The starting design was a nanobody that sat with its CDR2 loop against a helix of the clostridial metallopeptidase ImmA, while CDR1 and CDR3 reached the neighbouring surface. All structures and outcomes here were computed, and none has experimental support.

ImmA target: MRKVIINEVNRLIKTYHTRNPFEIAEMMNIEIVYHNLGNLKGYYFYQSRFRFIVINENISEEMQTVICAHELGHDRFHQHLAKNDPIKEFTLFDVTSKPEREANLFTAELLIPDESIMCLVHGECTYSYIAAQLNVPIEIVDFKSQILKYKGYEINSLNISKGNFLKH

Starting nanobody: QVQLQESGGGLVQPGGSLRLSCAASGFKLKRHAMSWVRQAPGEGREWVSSISQLGYKIYYADSVKGRFTIARDNVKNTLYLLMDSLKSDDTAVYYCARTLGQLQIIYSWGQGTQVTVSS

Predicted structure:
């Protein structure tokens, strides 16, 4: 499954010449809608040939980008789960659900180029440092590191602070 | 609170050009697809052009294709319609509208700006 995710991300980047999930979604004719969703961060659904990514308007723009990429992952791999019921995101980094884990791996591969986190391979930085530099949740950096391990890299992170500090 | 203010209309001779502007306030233009619609005297509302949130998808009515250009400046919160090779049939009140993508559901529209093409 990780190989399929990597290949699809590469295909999208080559096709649309961007890693920006909002640009990709728009060029793919996926509707992006901003709305007040309370505690729900976003959802994906597919109805009557229309595909929708709905994003909570009240979360940070950085988190909105993560949500957009995550729902785009559902568009690529989980459309069948969304045709009658939306895929709702109350907890973005759920690792117990295979579809959610796959969408998070897609998000990490799309948003984070390999070269931008090579310091983890060289033992020159922490996960917290990279999350701050890239302005992404540390959990997305962790998902990206899993893709790097799959590609054959050895991860040698400096082991310092917990990522909990960056979630807030 | 939400407001769309059109401007740039006027009287022009056939073959002339105009640039319409639509200043948006009370919302972020970048979060919405936008459209121009027009209404001639005694006629129904006619869709003219639409542009997606980031500008990657642009659509024109057949009657204006090749003569009109829609554009958006999300930093200035402004929508534009550049009209070239104007004809008498283009005489109408032009409105900008906030729409839902390709479904063209109109959430709001402005007061309009008059464009008159006559010799």
């Amino acid at each position: 499954m990780r190989k399929v995710i990597i290949n699809e991300v590469n295909r999208l980047i080559k096709t649309y010449h961007t890693r920006n999930p909002f640009e990709i979604a728009e060029m793919m004719n996926i509707e992006i809608v901003y709305h007040n969703l309370g505690n729900l961060k976003g959802y994906y659904f597919y109805q009557s040939r229309f595909r929708f990514i709905v994003i909570n308007e009240n979360i940070s723009e950085e988190m909105q980008t993560v949500i957009c990429a995550h729902e785009l992952g559902h568009d690529r791999f989980h459309q069948h789960l969304a045709k009658n019921d939306p895929i709702k995101e109350f907890t973005l980094f759920d690792v117990t659900s295979k579809p959610e884990r796959e969408a998070n791996l897609f998000t990490a591969e799309l948003l984070i180029p390999d070269e931008s986190i090579m310091c983890l391979v060289h033992g020159e930085c922490t996960y917290s440092y990279i999350a701050a530099q890239l302005n992404v949740p540390i959990e997305i950096v962790d998902f990206k590191s899993q893709i790097l391990k799959y590609k054959g890299y050895e991860i040698n992170s400096l082991n310092i602070s917990k990522g909990n500090f960056l979630k807030h | 609170q939400v407001q769309l203010q059109e401007s740039g209309g006027g009287l022009v001779q056939p073959g002339g050009s105009l640039r319409l502007s639509c200043a948006a306030s009370g919302f972020k233009l970048k979060r919405h697809a936008m459209s121009w619609v027009r209404q001639a005297p005694g006629e129904g509302r006619e869709w003219v052009s639409s542009i997606s949130q980031l500008g990657y998808k642009i659509y024109y009515a057949d009657s204006v294709k090749g003569r009109f250009t829609i554009a958006r400046d999300n930093v200035k919160n402004t929508l534009y319609l550049l009209m070239d090779s104007l004809k008498s049939d283009d005489t109408a009140v032009y409105y900008c509208a906030r729409t839902l993508g390709q479904l063209q559901i109109i959430y709001s529209w402005g007061q309009g700006t008059q464009v008159t093409v006559s010799s």

Residues are numbered sequentially along each chain, without an antibody scheme. The target's E26 lay at the centre, hydrogen-bonded to the nanobody's S52 and to its backbone from Q53 through Y56. The nanobody's L54 and Y56 covered the surrounding helix. In CDR1, K28 and K30 formed salt bridges with target E61, and R31 rested on target Y34. In CDR3, the G101 backbone bonded to target E31, and L103 leaned on target F50.

The first round combined S52N and Y56H, after which the complex was predicted to be less stable. The serine had bonded to target E26, and the tyrosine had spread across target E23, E26 and M27. The variant could not be placed reliably, so a disturbed fit around that glutamate was only an inference.

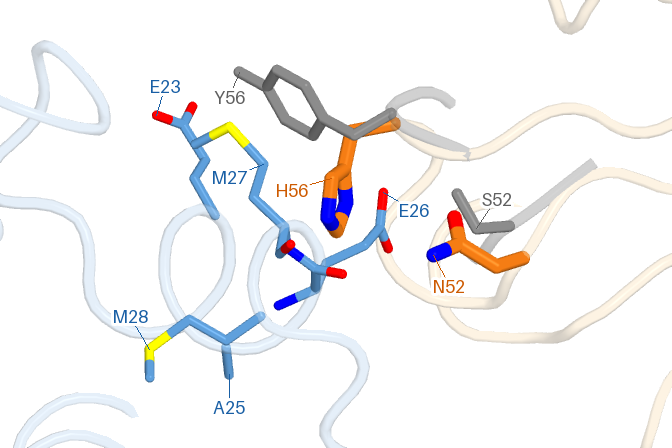
S52N and Y56H are laid onto the earlier pose near target E23, E26 and M27, with old side chains gray, new ones orange and target residues blue. Here and below, any dashes link polar atoms that lie close in one sampled model; only those that persist from model to model count as bonds in the text.

In the second round, the K57N and L100I mutations helped predicted binding, and both entered the working design. The lysine had lain against target M27 and bonded to its backbone; the shorter asparagine instead hydrogen-bonded to target N29 and the E26 backbone. Isoleucine settled against target E31, which leucine had only grazed. Either gain might have outweighed the loss of the nanobody's K30 salt bridge.

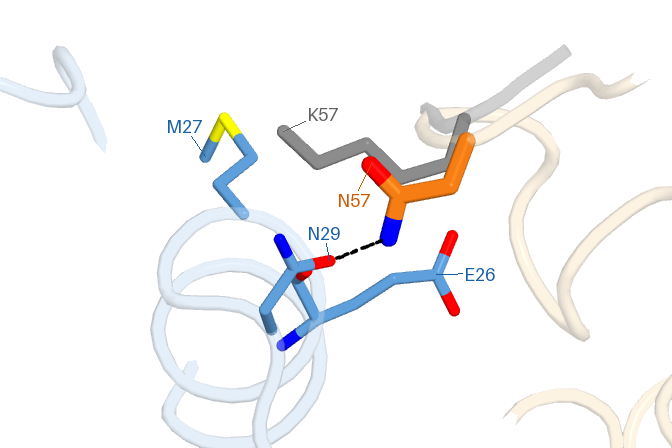
K57N is shown beside target E26, M27 and N29.

The third round's mutant, K28H with L54I, was classed as sharply reducing predicted affinity, and no dependable pose emerged. Histidine, shorter and mostly uncharged, would be a poor substitute for lysine in the salt bridge to target E61. Isoleucine, branching nearer the backbone, might have spoiled leucine's fit against target F22, E23 and E26.

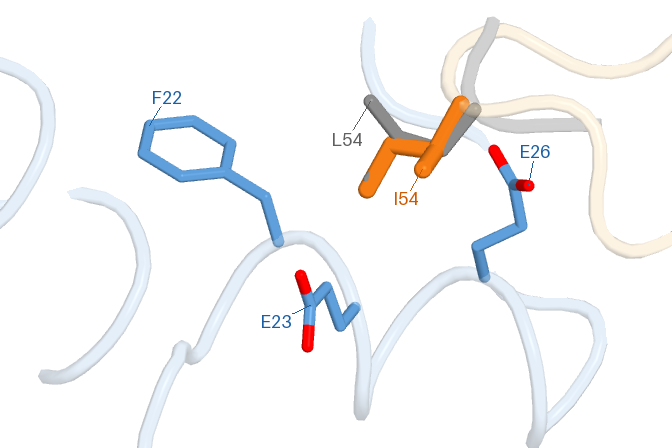
L54I is shown with target F22, E23 and E26.

With R31F and Y56H present in round four, modelled binding appeared greatly diminished. The pair replaced the arginine lying on target Y34 and shrank the ring covering the target helix. The new contacts were uncertain. Y56H had now featured in two losses, though never alone.

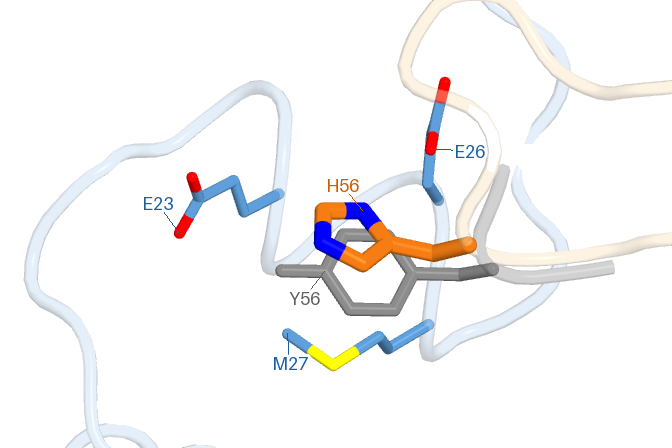
Y56H appears against target E23, E26 and M27.

The predicted outcome of G101R in round five was an improvement, and the mutation was kept. Glycine had offered a backbone hydrogen bond to target E31, whereas arginine bonded to target N29. Its positive charge may also have suited this acidic neighbourhood. Elsewhere on the nanobody, K30 regained its salt bridge, while N57 let go of target N29 and L103 left target F50.

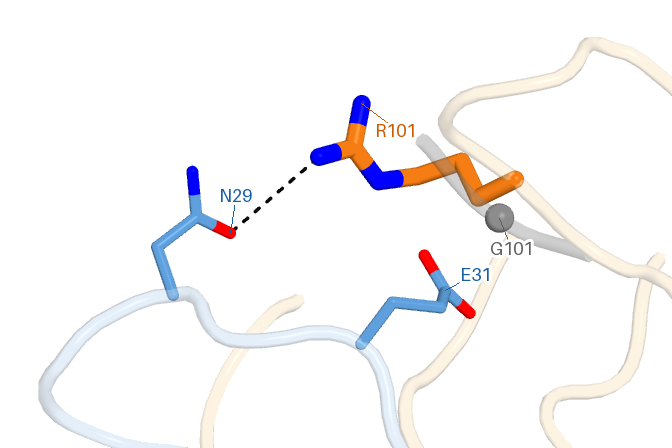
G101R is drawn with target N29 and E31.

Round six brought Q53N and N57H, a large upgrade to predicted binding, and both joined the working design. Asparagine preserved glutamine's hydrogen bonds to target E26 and the I32 backbone with a shorter, less flexible side chain. Histidine kept the bond to the target's E26 backbone and added packing against E26 and N29. A snugger CDR2 was a plausible explanation, although neither mutation was tested alone. The gain came even as the nanobody's K30 salt bridge and I100 packing fell away.

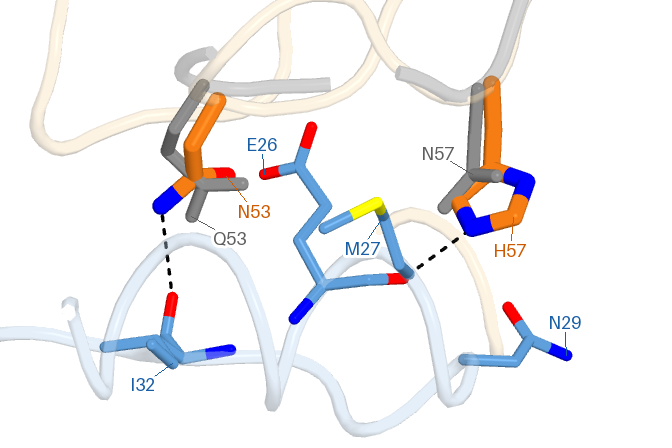
Q53N and N57H are shown among target E26, M27, N29 and I32.

Following R31K and Q102R in round seven, the modelled complex was far less stable. Lysine retained the contacts with target Y34 and Q64 and added a salt bridge to E61. The nanobody's Q102 had bonded to both the side chain and backbone of target N29 while lying against target E31 and F50. Arginine reached target F52 as well, but gave up the bond to the N29 backbone.

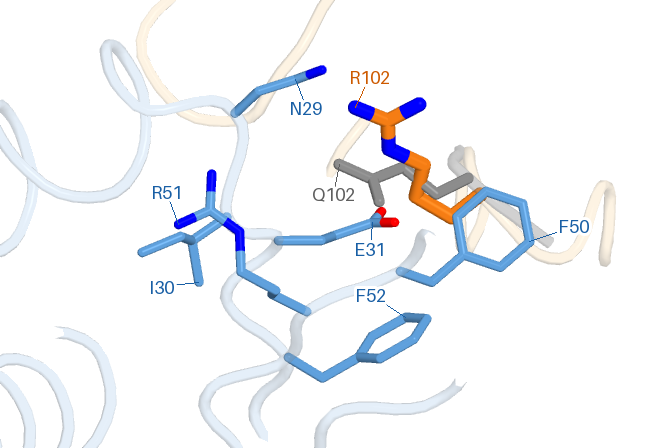
Q102R is shown with target N29, E31, F50 and F52.

In round eight, Q102R alone badly hurt predicted binding. The same exchange of contacts recurred, and new packing of the nanobody's I100 against target V33 did not compensate. This mutation was thus sufficient for a large loss. Glutamine's compact amide, able both to donate and to accept hydrogen bonds, probably matched target N29 in a way the longer arginine could not.

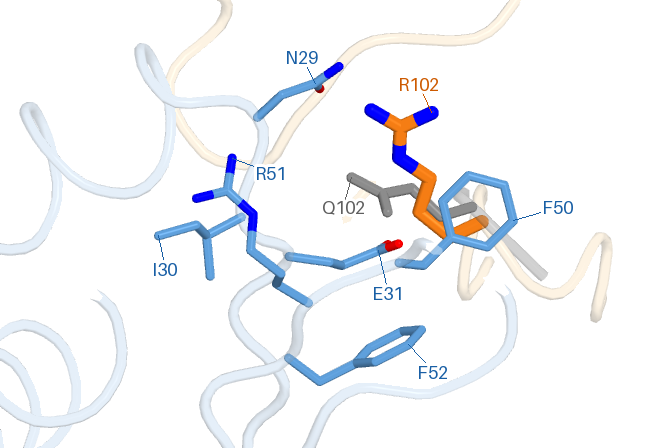
Q102R appears beside target residues N29 to E31 and F50 to F52.

The ninth mutant, S52T with Q102R, was predicted to be strongly affinity-reducing. Threonine maintained serine's contacts with target E26. Arginine again missed the backbone of target N29, and the nanobody's R101 lost its own bond to that residue. Since Q102R could account for the loss, little was learned about threonine.

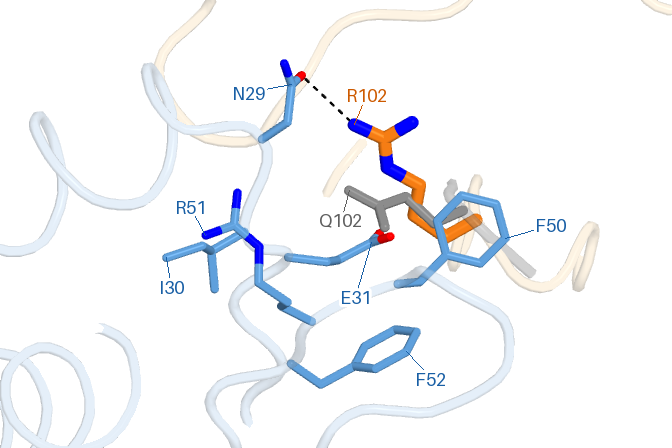
Q102R is drawn near target N29, I30, E31 and F50.

In the presence of S52I and L54V, in round ten, computed binding appeared much weaker. Valine touched the same helix residues as leucine, but isoleucine lacked the hydroxyl that had bonded to target E26. The nanobody's R31, N53 and R101 also lost hydrogen bonds, despite gains at H57 and I100. Crowding a carboxylate with hydrocarbon was a likely cost, though valine may have contributed.

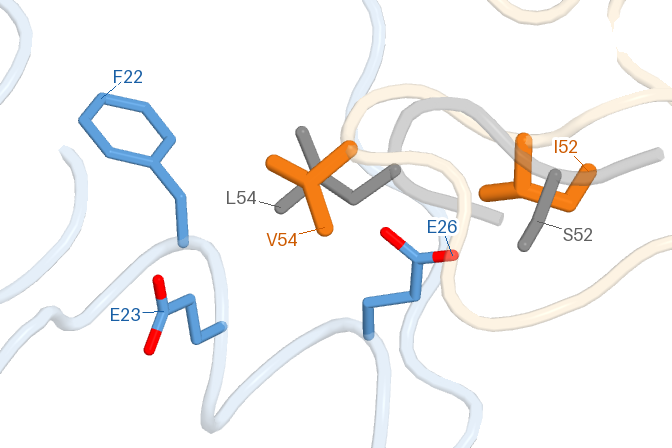
S52I and L54V are shown against target F22, E23 and E26.

For I100L and R101L in round eleven, the predicted outcome was essentially no change, and the working design stayed as it was. L101 kept the backbone bond to target E31 that R101 had by then acquired, but neither it nor the nanobody's Q102 held the side chain of target N29. In exchange, L100 met target V33, L103 met target F50, and Q102 bonded to the backbone of target R51. These gains and losses seemed to cancel.

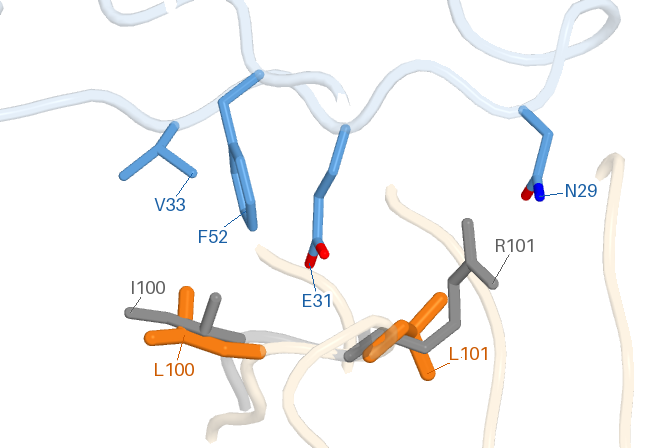
I100L and R101L appear with target N29, E31, V33 and F52.

Round twelve paired H32Y with Q102R, a severe downgrade to expected binding. The histidine had made no lasting contact, and tyrosine merely brushed target Y34 and E57. Arginine now formed a salt bridge with target E31, but lost the backbone-mediated bonds to target N29 and E31. Charge pairing apparently could not replace them.

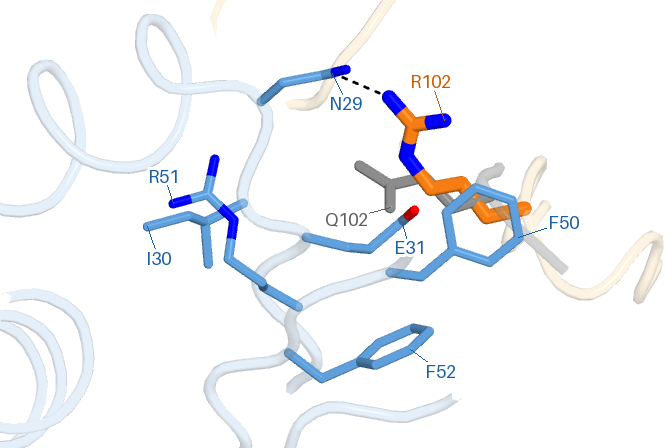
Q102R is shown near target N29, E31 and F50.

After R31Y and T99K in round thirteen, the complex was predicted to be much less stable. Tyrosine reproduced arginine's contacts with target Y34 and Q64, lysine skimmed target E31 as threonine had, and the nanobody's K30 salt bridge returned. The contacts did not explain this loss.

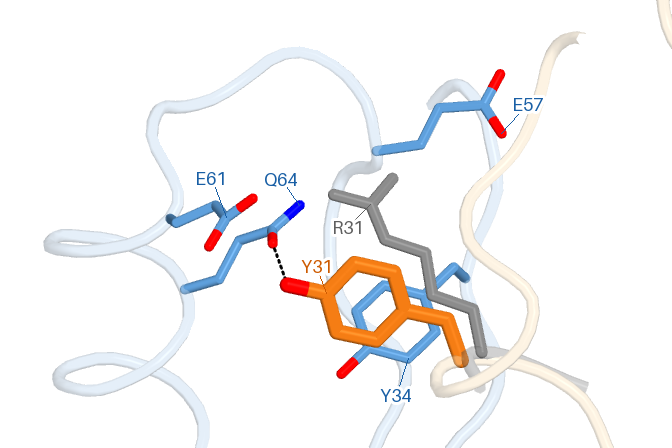
R31Y is drawn among target Y34, E57, E61 and Q64.

In round fourteen, N53H and R101I hurt modelled binding considerably. Histidine gained a hydrogen bond to target E26 but only rested against target I32, whose backbone asparagine had bonded. Isoleucine gave up arginine's bond to target N29, and the nanobody's Q102 lost one there too. Similar losses had been tolerated in round eleven, which cast suspicion on N53H without clearing isoleucine.

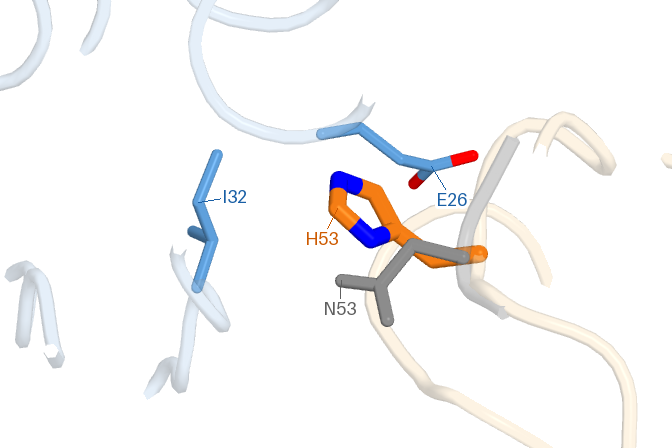
N53H is shown with target E26 and I32.

The mutant of round fifteen, R31P with S52Y, fell far lower in predicted affinity and gave no trustworthy pose. Proline could not supply arginine's hydrogen bond to target Q64 and might have bent CDR1, while tyrosine was probably too bulky for serine's place beside target E26.

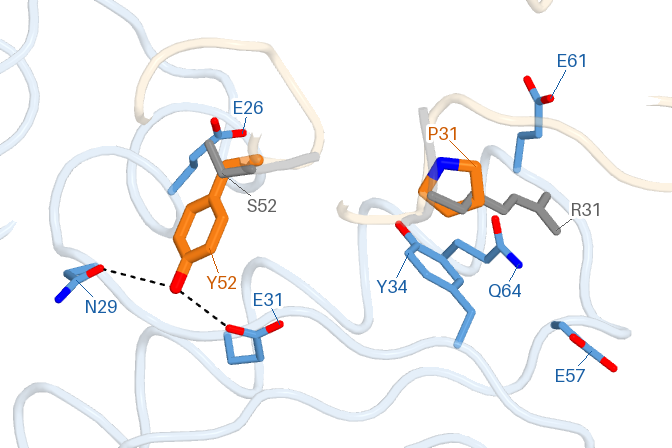
R31P and S52Y appear with target residues including E26, Y34 and Q64.

The best design was therefore the one from round six, carrying Q53N, K57H, L100I and G101R relative to the start. Its predicted binding was far better than the original's, and its interface was modelled with confidence.

Final nanobody: QVQLQESGGGLVQPGGSLRLSCAASGFKLKRHAMSWVRQAPGEGREWVSSISNLGYHIYYADSVKGRFTIARDNVKNTLYLLMDSLKSDDTAVYYCARTIRQLQIIYSWGQGTQVTVSS

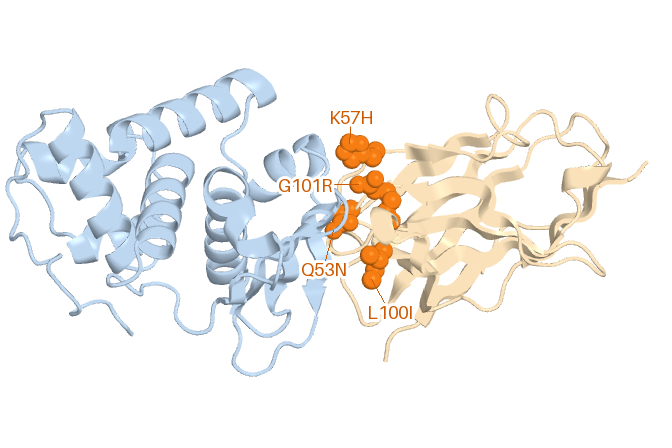
The whole final complex is shown with the target pale blue, the nanobody pale orange and the side chains that differ from the start as orange spheres.

Overall, the predictions favored a binder that surrounded target E26 with CDR2 backbone hydrogen bonds and a small hydroxyl side chain at position 52. Around this core, they favored leucine at 54 and tyrosine at 56 over the helix, a short amide at 53 for the backbone of target I32, and histidine at 57 against target E26 and N29. In CDR1, the favored arrangement kept K28 paired with target E61 and R31 against target Y34 and Q64. In CDR3, the clearest preference was for glutamine at 102, holding target N29 and E31. Arginine bettered glycine at 101, although leucines at 100 and 101 together served about as well. The predictions argued against arginine at 102 and, less certainly because the mutations came in pairs, against bulky or nonpolar residues at 52, histidine at 53 or 56, and replacement of R31 or L54.